Target, an HNH endonuclease signature motif containing protein from Rhodococcus: HGAPVDARPGKRLVTAEQRVALIARDKGCAFPGCTCVPAWTDAHHIRHWANRGPTVMNNLVLLCRSHHRLMHRKSGFVVKWVIRIGADNKPWFVPPPSIDPGQHPRPANTTFKT

Starting antibody Fv, with heavy chain (HC) and light chain (LC) each numbered sequentially: VH: QVQLQESGPGLVKPSETLSLTCTVSGFTGGGAEYHWVRQAPGKGLEWLGVINDYGYTNYNTPFTSRLTISVDTSKNQFSLKLSSVTAADTAVYYCARSEITDDAHWGQGTLVTVSS VL: EIVLTQSPDFQSVTPKEKVTITCRASQSVGDDLHWYQQKPDQSPKLLIKHASELESGIPSRFSGSGSGTDFTLTINSLEAEDAATYYCQQNLNNSSTFGQGTKLEIK

A model of the two together, with the target as the first chain:
């Protein structure tokens, strides 16, 4: 299963080692254009934990609270961003058709955030 | 269900340090933030600060020189230390846990009286 | 610092009336605005999150609206148990502030 830091894929909480690796990869909130610094991000399961998504690097991405909430909306609003870890080992974000009818994937913002 | 319980001394002498611990149970998710909020008798709610699971903090500006919030994830506890207290620090102190969904759970509060 | 100003500070109301409480933010908070109810000697209870999202278990007579800087909590057909103090709260930028509170009493 995944990278060397993926010691406990069956646990919901990320390990300290996974968080260090996520910060090195994502450099803060990965959502395109977001400037949230790593300190105030948390790991989002790409495949939802409730749907048996493992706690492994290729199923995790750092998001700030706002973009994390965007991915988990509870009110039945249908704005479905899809997140994938690309062949470059970096997150990609696919907008819903309501935002981009062509649903063109957008790369994560990997610029250092301060 | 998530439950929070404040504990600590109910009486603190002026100029000393107010110290409280909040024990959290019943949660199933990560990404939460842990808050201290106080309410002086007959007054409104005053946010003191927040700490996340990773130990990063942010404090309300008037308290930055006197307030320390810390977390011990192995014990599911977070704590408050407020130094150099005066009678103005007499209040009910609440701990609260907010989830990434902004659902929030509060402790029942504990009155701390600052008096000689 | 983001200041939240509620109106009114106090209102004495008759059961079955519609009650409106407003909250104005000193700068935009988007929809990161939440409403709490606090009864005497109790901890605050979340009613509405994200300006308009009713929390589970809260009666449908409560509703919220607004975005940015101007927000409203509405209680349609007030009940006696709704006598309480109501607070708006924002949690933008990893911090938080509360409004000064609006106390509702039953006539």
């Amino acid at each position: 299963h995944g990278a060397p830091v993926d010691a406990r894929p069956g646990k919901r909480l990320v390990t300290a080692e996974q968080r260090v690796a996520l910060i090195a990869r994502d450099k803060g909130c990965a959502f395109p254009g977001c400037t949230c610094v790593p300190a105030w991000t948390d790991a989002h399961h790409i495949r939802h934990w409730a749907n048996r998504g493992p706690t492994v690097m290729n199923n995790l991405v750092l998001l700030c609270r706002s973009h994390h909430r965007l991915m988990h909306r509870k009110s039945g609003f249908v704005v479905k961003w899809v997140i994938r870890i690309g062949a470059d080992n970096k997150p990609w974000f696919v907008p819903p058709p309501s935002i981009d009818p062509g649903q063109h994937p957008r790369p994560a913002n990997t610029t250092f955030k301060t | 269900q998530v439950q929070l319980q404040e504990s600590g001394p109910g009486l603190v002498k002026p100029s000393e340090t107010l110290s409280l611990t909040c024990t959290v149970s019943g949660f199933t998710g990560g990404g939460a933030e842990y808050h201290w909020v106080r309410q002086a008798p007959g007054k409104g709610l005053e946010w003191l600060g927040v700490i996340n699971d990773y130990g990063y903090t942010n404090y309300n500006t008037p308290f930055t020189s006197r307030l320390t919030i810390s977390v011990d994830t192995s014990k599911n506890q977070f704590s408050l230390k407020l130094s150099s207290v005066t009678a103005a620090d007499t209040a009910v102190y609440y701990c609260a846990r907010s989830e990434i969904t902004d659902d929030a759970h509060w402790g029942q509060g504990t009155l701390v009286t600052v008096s000689s | 610092e983001i200041v939240l100003t509620q109106s009114p500070d106090f209102q004495s109301v008759t059961p079955k009336e519609k009650v409106t409480i407003t909250c104005r933010a000193s700068q935009s908070v988007g929809d990161d605005l939440h409403w709490y109810q606090q009864k005497p000697d109790q901890s605050p209870k979340l009613l509405i999150k994200h300006a308009s999202e009713l929390e589970s278990g809260i009666p449908s007579r409560f509703s919220g609206s607004g975005s940015g800087t101007d927000f409203t909590l509405t209680i349609n057909s007030l009940e006696a148990e709704d006598a309480a103090t109501y607070y708006c709260q924002q949690n933008l930028n990893n911090s938080s502030t509360f409004g000064q509170g609006t106390k509702l009493e039953i006539k």

The structures and binding effects described here are all computed predictions, and none has been measured.

## Mutant 1: HC Tyr56Phe

What happens when HC Tyr56Phe removes a hydroxyl from CDR-H2?

Result: The replacement is predicted to be harmless. Phenylalanine rests against target Ala39 and Trp40 as tyrosine does, which suggests that the hydroxyl adds little. The starting design remains the best design so far.

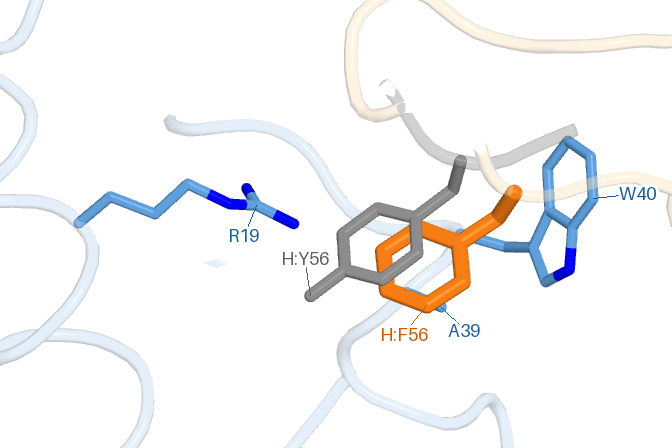
HC Tyr56Phe, with the old side chain in gray, the new one in orange, and target Arg19, Ala39 and Trp40 in blue. The close-ups each come from a single predicted structure, whose polar contacts are dashed; only those that persist from model to model count as bonds in the text.

## Mutant 2: HC Tyr56Trp

How does a larger ring fare in HC Tyr56Trp?

Result: This mutant is a far poorer predicted binder and is set aside. Tyrosine lies against target Ala39 and Trp40, but with tryptophan the binder cannot be placed reliably. The double ring may be too bulky beside this target loop.

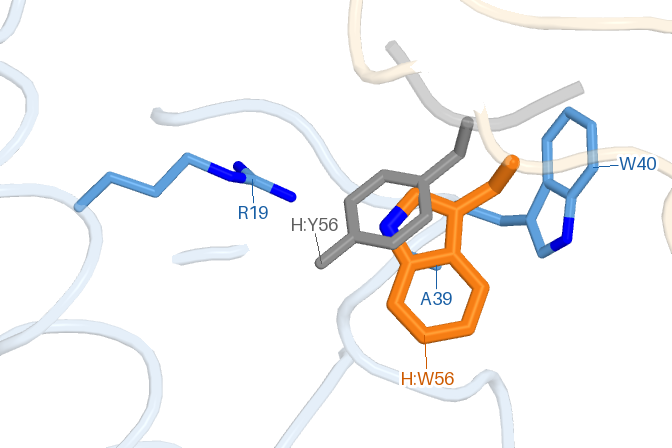
HC Tyr56Trp with target Arg19, Ala39 and Trp40.

## Mutant 3: HC Gly30Ala and HC Ile100Asp

What follows from pairing HC Gly30Ala in CDR-H1 with HC Ile100Asp in CDR-H3?

Result: The pair is expected to reduce affinity sharply, and neither replacement is kept. Beforehand, HC Gly30 grazes target Leu13 and Asp42, and HC Ile100 leans on target His68. Afterward, no dependable binding arrangement emerges. Alanine might restrict the loop's backbone, or aspartate might bury a charge, but the two effects cannot be separated.

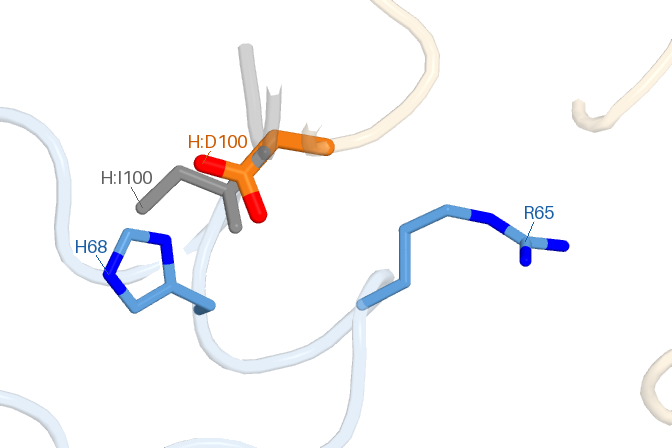
HC Ile100Asp with target Arg65 and His68.

## Mutant 4: HC Asn52Trp and LC Asn94Leu

What if two asparagines turn hydrophobic, through HC Asn52Trp in CDR-H2 and LC Asn94Leu in CDR-L3?

Result: The combination is predicted to be very harmful and is dropped. Both asparagines sit against target Trp40, and HC Asn52 also hydrogen-bonds to the backbone of target Ala39. The mutant has no trustworthy modelled fit. Disrupted packing around that loop is plausible, though this pair alone cannot assign the blame.

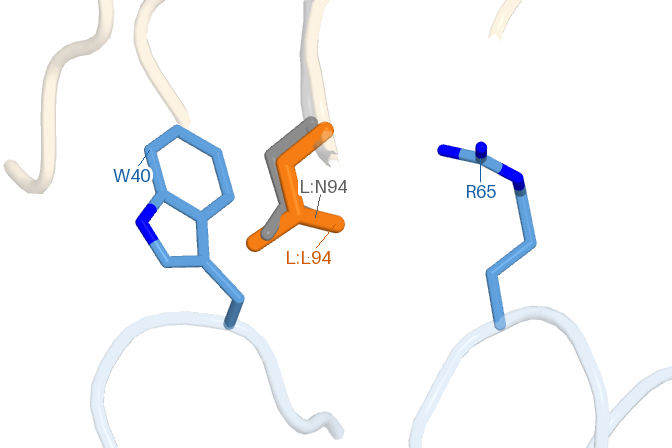
LC Asn94Leu, laid onto the earlier design's pose, with target Trp40 and Arg65.

## Mutant 5: HC Tyr56Ser

What does HC Tyr56Ser do by trading the ring for a small polar side chain?

Result: Predicted binding is about the same, so the starting design stays. Serine still meets target Ala39 and Trp40 and adds a hydrogen bond to the Ala39 backbone. An aromatic ring appears dispensable here.

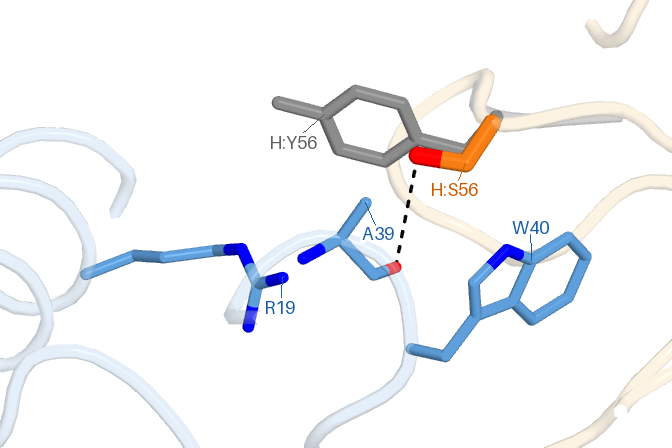
HC Tyr56Ser with target Arg19, Ala39 and Trp40.

## Mutant 6: HC Tyr56Ala

How does HC Tyr56Ala, which leaves a methyl group, compare?

Result: It is predicted to be helpful and becomes the best design so far. Alanine keeps the contacts with target Ala39 and Trp40, while elsewhere LC Asp32 gains a salt bridge to target Arg69. A compact nonpolar group may let the binder settle more favorably, although the link to that salt bridge is only an inference.

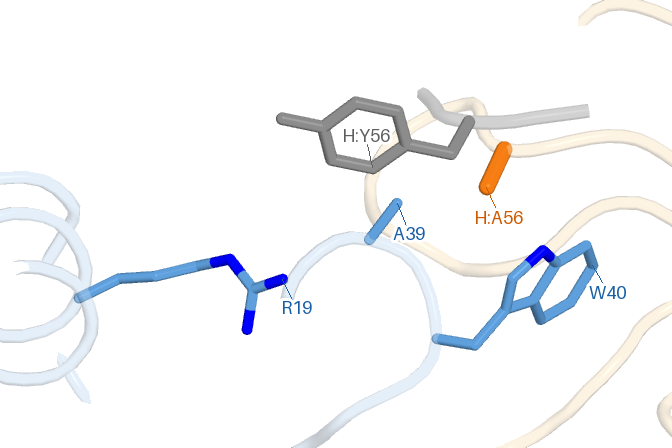
HC Tyr56Ala with target Arg19, Ala39 and Trp40.

## Mutant 7: HC Ala56Arg

With alanine carried forward, what is the effect of HC Ala56Arg?

Result: Affinity is expected to fall steeply, so alanine stays. Its fit against target Ala39 and Trp40 gives way to an uncertain complex. A long, charged side chain probably suits this nonpolar patch poorly.

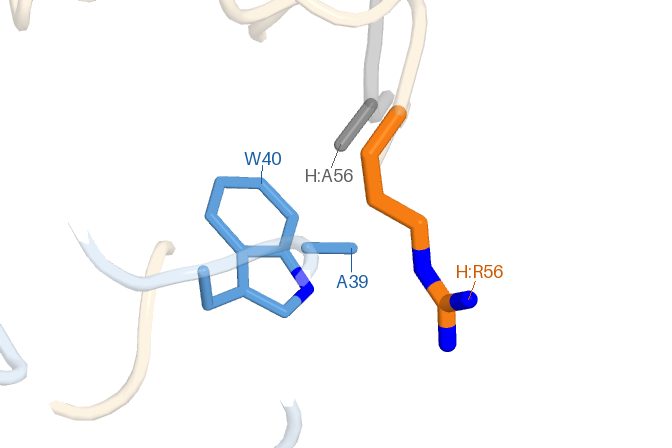
HC Ala56Arg with target Ala39 and Trp40.

## Mutant 8: HC Thr57Glu

What comes of HC Thr57Glu, a negative charge at the next CDR-H2 position?

Result: The replacement is predicted to be harmless but is not adopted. Threonine and glutamate both only brush target Trp40, which may explain the tolerance. HC Val50 gains contact with that tryptophan without an evident benefit.

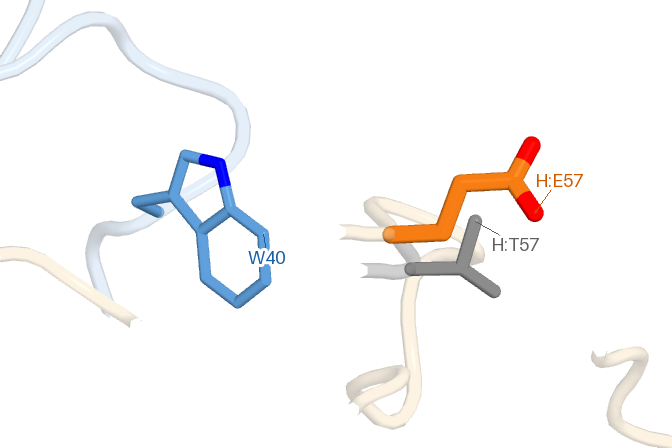
HC Thr57Glu with target Trp40.

## Mutant 9: HC Gly31Tyr

What happens when HC Gly31Tyr puts an aromatic ring into CDR-H1?

Result: The mutant is a better predicted binder and becomes the best design so far. Glycine's backbone hydrogen bond to target Asp42 is exchanged for tyrosine packing against the same residue, and HC Ile100 gains contact with target Arg65. The added contact surface seems to outweigh the lost bond.

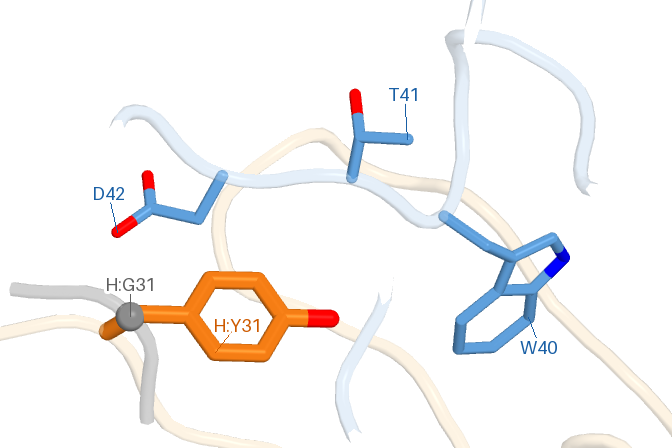
HC Gly31Tyr with target Trp40, Thr41 and Asp42.

## Mutant 10: HC Thr57Ile

In the design carrying HC Tyr31 and HC Ala56, how does the nonpolar replacement HC Thr57Ile fare?

Result: Expected affinity hardly moves, and threonine is retained. Like threonine, isoleucine only skims target Trp40. With polar, charged and nonpolar residues performing alike, this position appears peripheral.

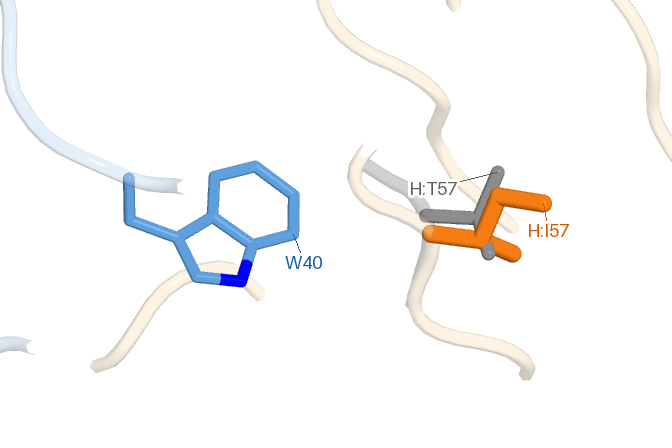
HC Thr57Ile with target Trp40.

## Mutant 11: HC Ile100Asn

What does a neutral polar residue do in CDR-H3, as HC Ile100Asn?

Result: It is predicted to be harmless, and isoleucine stays. Close contact with target Arg65 and His68 becomes glancing contact with those two and target Asp42, while HC Val50 gains contact with target Trp40. Either the isoleucine's packing matters little or the gain elsewhere offsets its loss. Since asparagine is uncharged, this does not settle the role of aspartate in mutant 3.

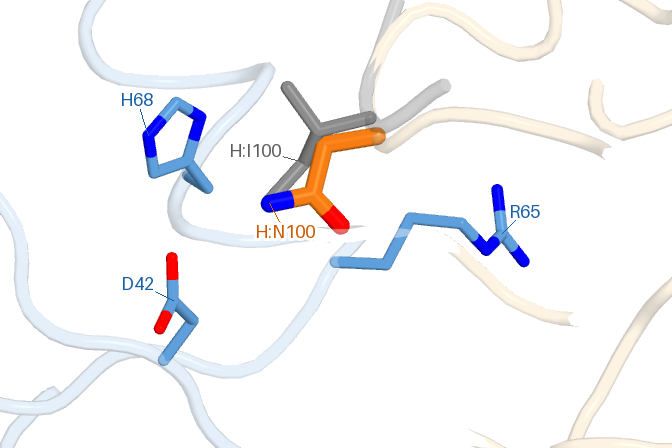
HC Ile100Asn with target Asp42, Arg65 and His68.

## Mutant 12: HC Asn52Trp

What is the effect of HC Asn52Trp as a single replacement?

Result: It is predicted to be very harmful and is rejected. Asparagine hydrogen-bonds to the backbone of target Ala39 and nestles against target Trp40, whereas the mutant yields no reliable complex. Tryptophan probably loses that bond and crowds the loop. This replacement could be enough to account for mutant 4, leaving the effect of LC Asn94Leu unknown.

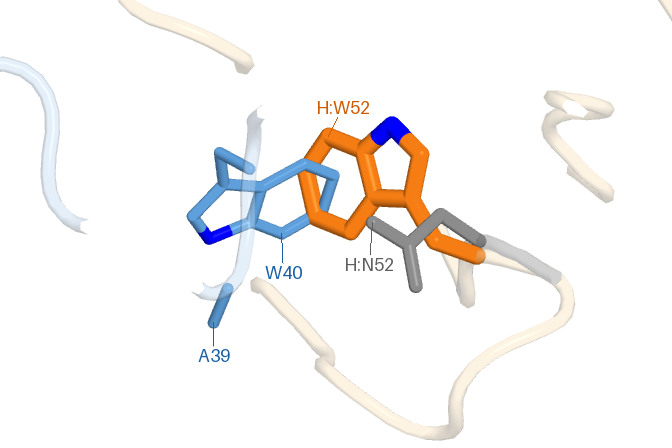
HC Asn52Trp, laid onto the earlier design's pose, with target Ala39 and Trp40.

## Mutant 13: LC Asn94Trp

How does the binder respond to LC Asn94Trp in CDR-L3?

Result: It becomes a far poorer predicted binder, so asparagine is kept. LC Asn94 lies against target Trp40, and with tryptophan in its place the binding geometry is unresolved. There may be too little room for a second large ring.

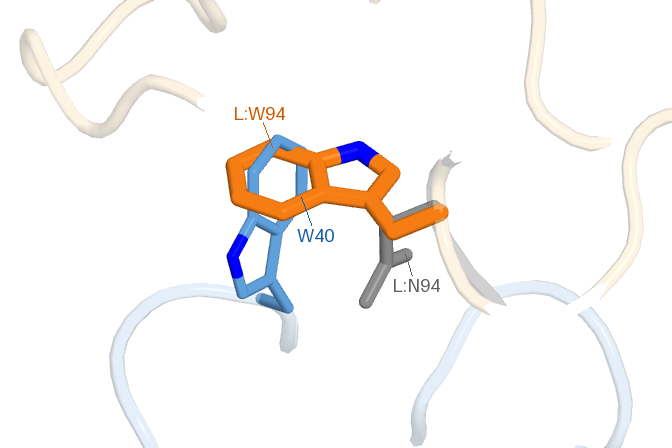
LC Asn94Trp, laid onto the earlier design's pose, with target Trp40.

## Mutant 14: HC Ala56Ser

What changes when HC Ala56Ser adds a hydroxyl to the methyl group?

Result: The replacement is expected to reduce affinity and is not kept. Serine preserves the contacts with target Ala39 and Trp40 and hydrogen-bonds to the Ala39 backbone, and HC Val50 gains contact with target Trp40. These contacts do not explain the loss, though stripping water from the hydroxyl may cost more than the bond repays. The order agrees with mutants 5 and 6, where serine matches tyrosine and alanine surpasses it.

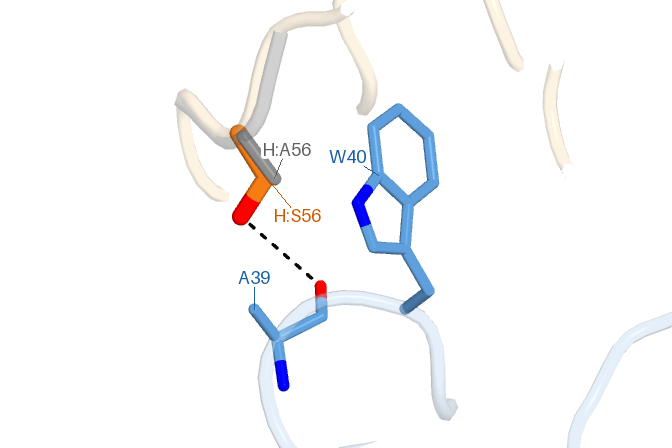
HC Ala56Ser with target Ala39 and Trp40.

## Mutant 15: LC Asp31Gly

What happens when LC Asp31Gly removes an acidic side chain from CDR-L1?

Result: The replacement is predicted to be harmless, and aspartate stays. The salt bridge to target Arg69 disappears, and glycine makes no lasting contact with the target. The bridge may be worth little in water, or neighboring LC Asp32 may supply enough negative charge.

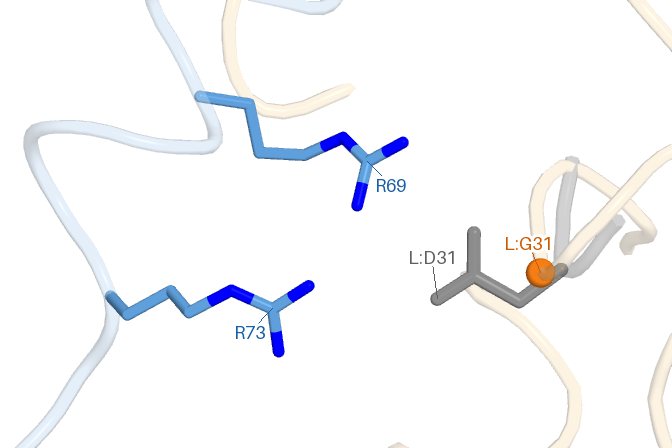
LC Asp31Gly with target Arg69 and Arg73.

## Mutant 16: HC Glu33Phe and HC Asp53Ser

What is the joint effect of HC Glu33Phe in CDR-H1 and HC Asp53Ser in CDR-H2?

Result: The pair is expected to enhance affinity, and both replacements are kept. In the preceding best design HC Glu33 only grazes target Trp40, whereas phenylalanine presses against both target Trp40 and Arg65. HC Asn58 also gains contact with that tryptophan. HC position 53 has no persistent target contact before or after. An aromatic ring suits tryptophan and arginine neighbors, but neither replacement is tested alone, so the credit belongs to the pair.

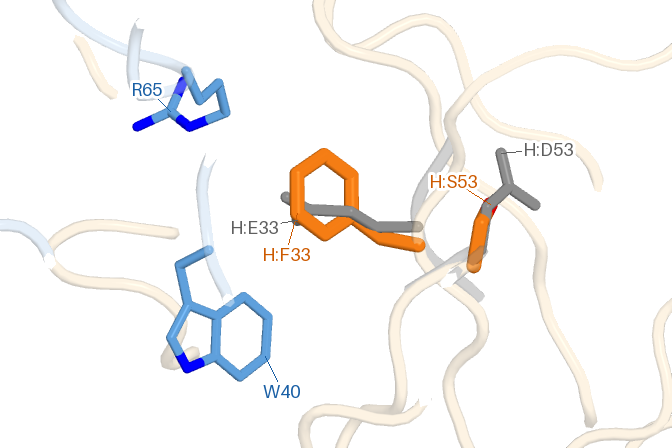
HC Glu33Phe and HC Asp53Ser with target Trp40 and Arg65.

## What the predictions favor

The best design overall carries HC Gly31Tyr, Glu33Phe, Asp53Ser and Tyr56Ala. It is a far better predicted binder than the starting design, and its interface is modelled with confidence.

Its sequence: VH: QVQLQESGPGLVKPSETLSLTCTVSGFTGGYAFYHWVRQAPGKGLEWLGVINSYGATNYNTPFTSRLTISVDTSKNQFSLKLSSVTAADTAVYYCARSEITDDAHWGQGTLVTVSS VL: EIVLTQSPDFQSVTPKEKVTITCRASQSVGDDLHWYQQKPDQSPKLLIKHASELESGIPSRFSGSGSGTDFTLTINSLEAEDAATYYCQQNLNNSSTFGQGTKLEIK

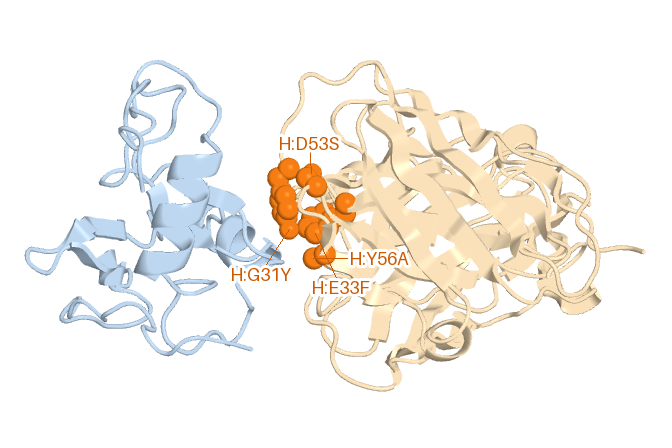
The whole final complex, with the target in pale blue, the binder in pale orange, and side chains that differ from the start as orange spheres.

The predictions favor a close fit around the target loop bearing Ala39 and Trp40. HC Phe33, Val50, Asn52, Ala56 and Asn58, together with LC Asn94, surround the tryptophan. The preferred set has alanine at HC 56, asparagine at HC 52 to bond with the target backbone, asparagine at LC 94, and phenylalanine at HC 33 paired with serine at HC 53. Nearby, tyrosines suit target Asp42: HC Tyr31 lies against it, and HC Tyr54 hydrogen-bonds to it while also contacting target Arg19.

The target's arginines are met by acidic and polar groups. HC Asp102 pairs with target Arg65, LC Asp32 with target Arg65 and Arg69, and LC Asp31 with target Arg69 and Arg73. LC His50 hydrogen-bonds to target Arg69, and the backbone of LC Asn91 to target Arg65. Of these binder residues only LC Asp31 is varied, and it appears dispensable. HC 57 also tolerates change, and HC 100 accepts asparagine.

The predictions chiefly disfavor added bulk around target Trp40, so avoid tryptophan at HC 52, HC 56 or LC 94, and arginine at HC 56. They also argue against combining HC Gly30Ala with HC Ile100Asp, and against giving up HC Ala56 for serine's extra hydrogen bond.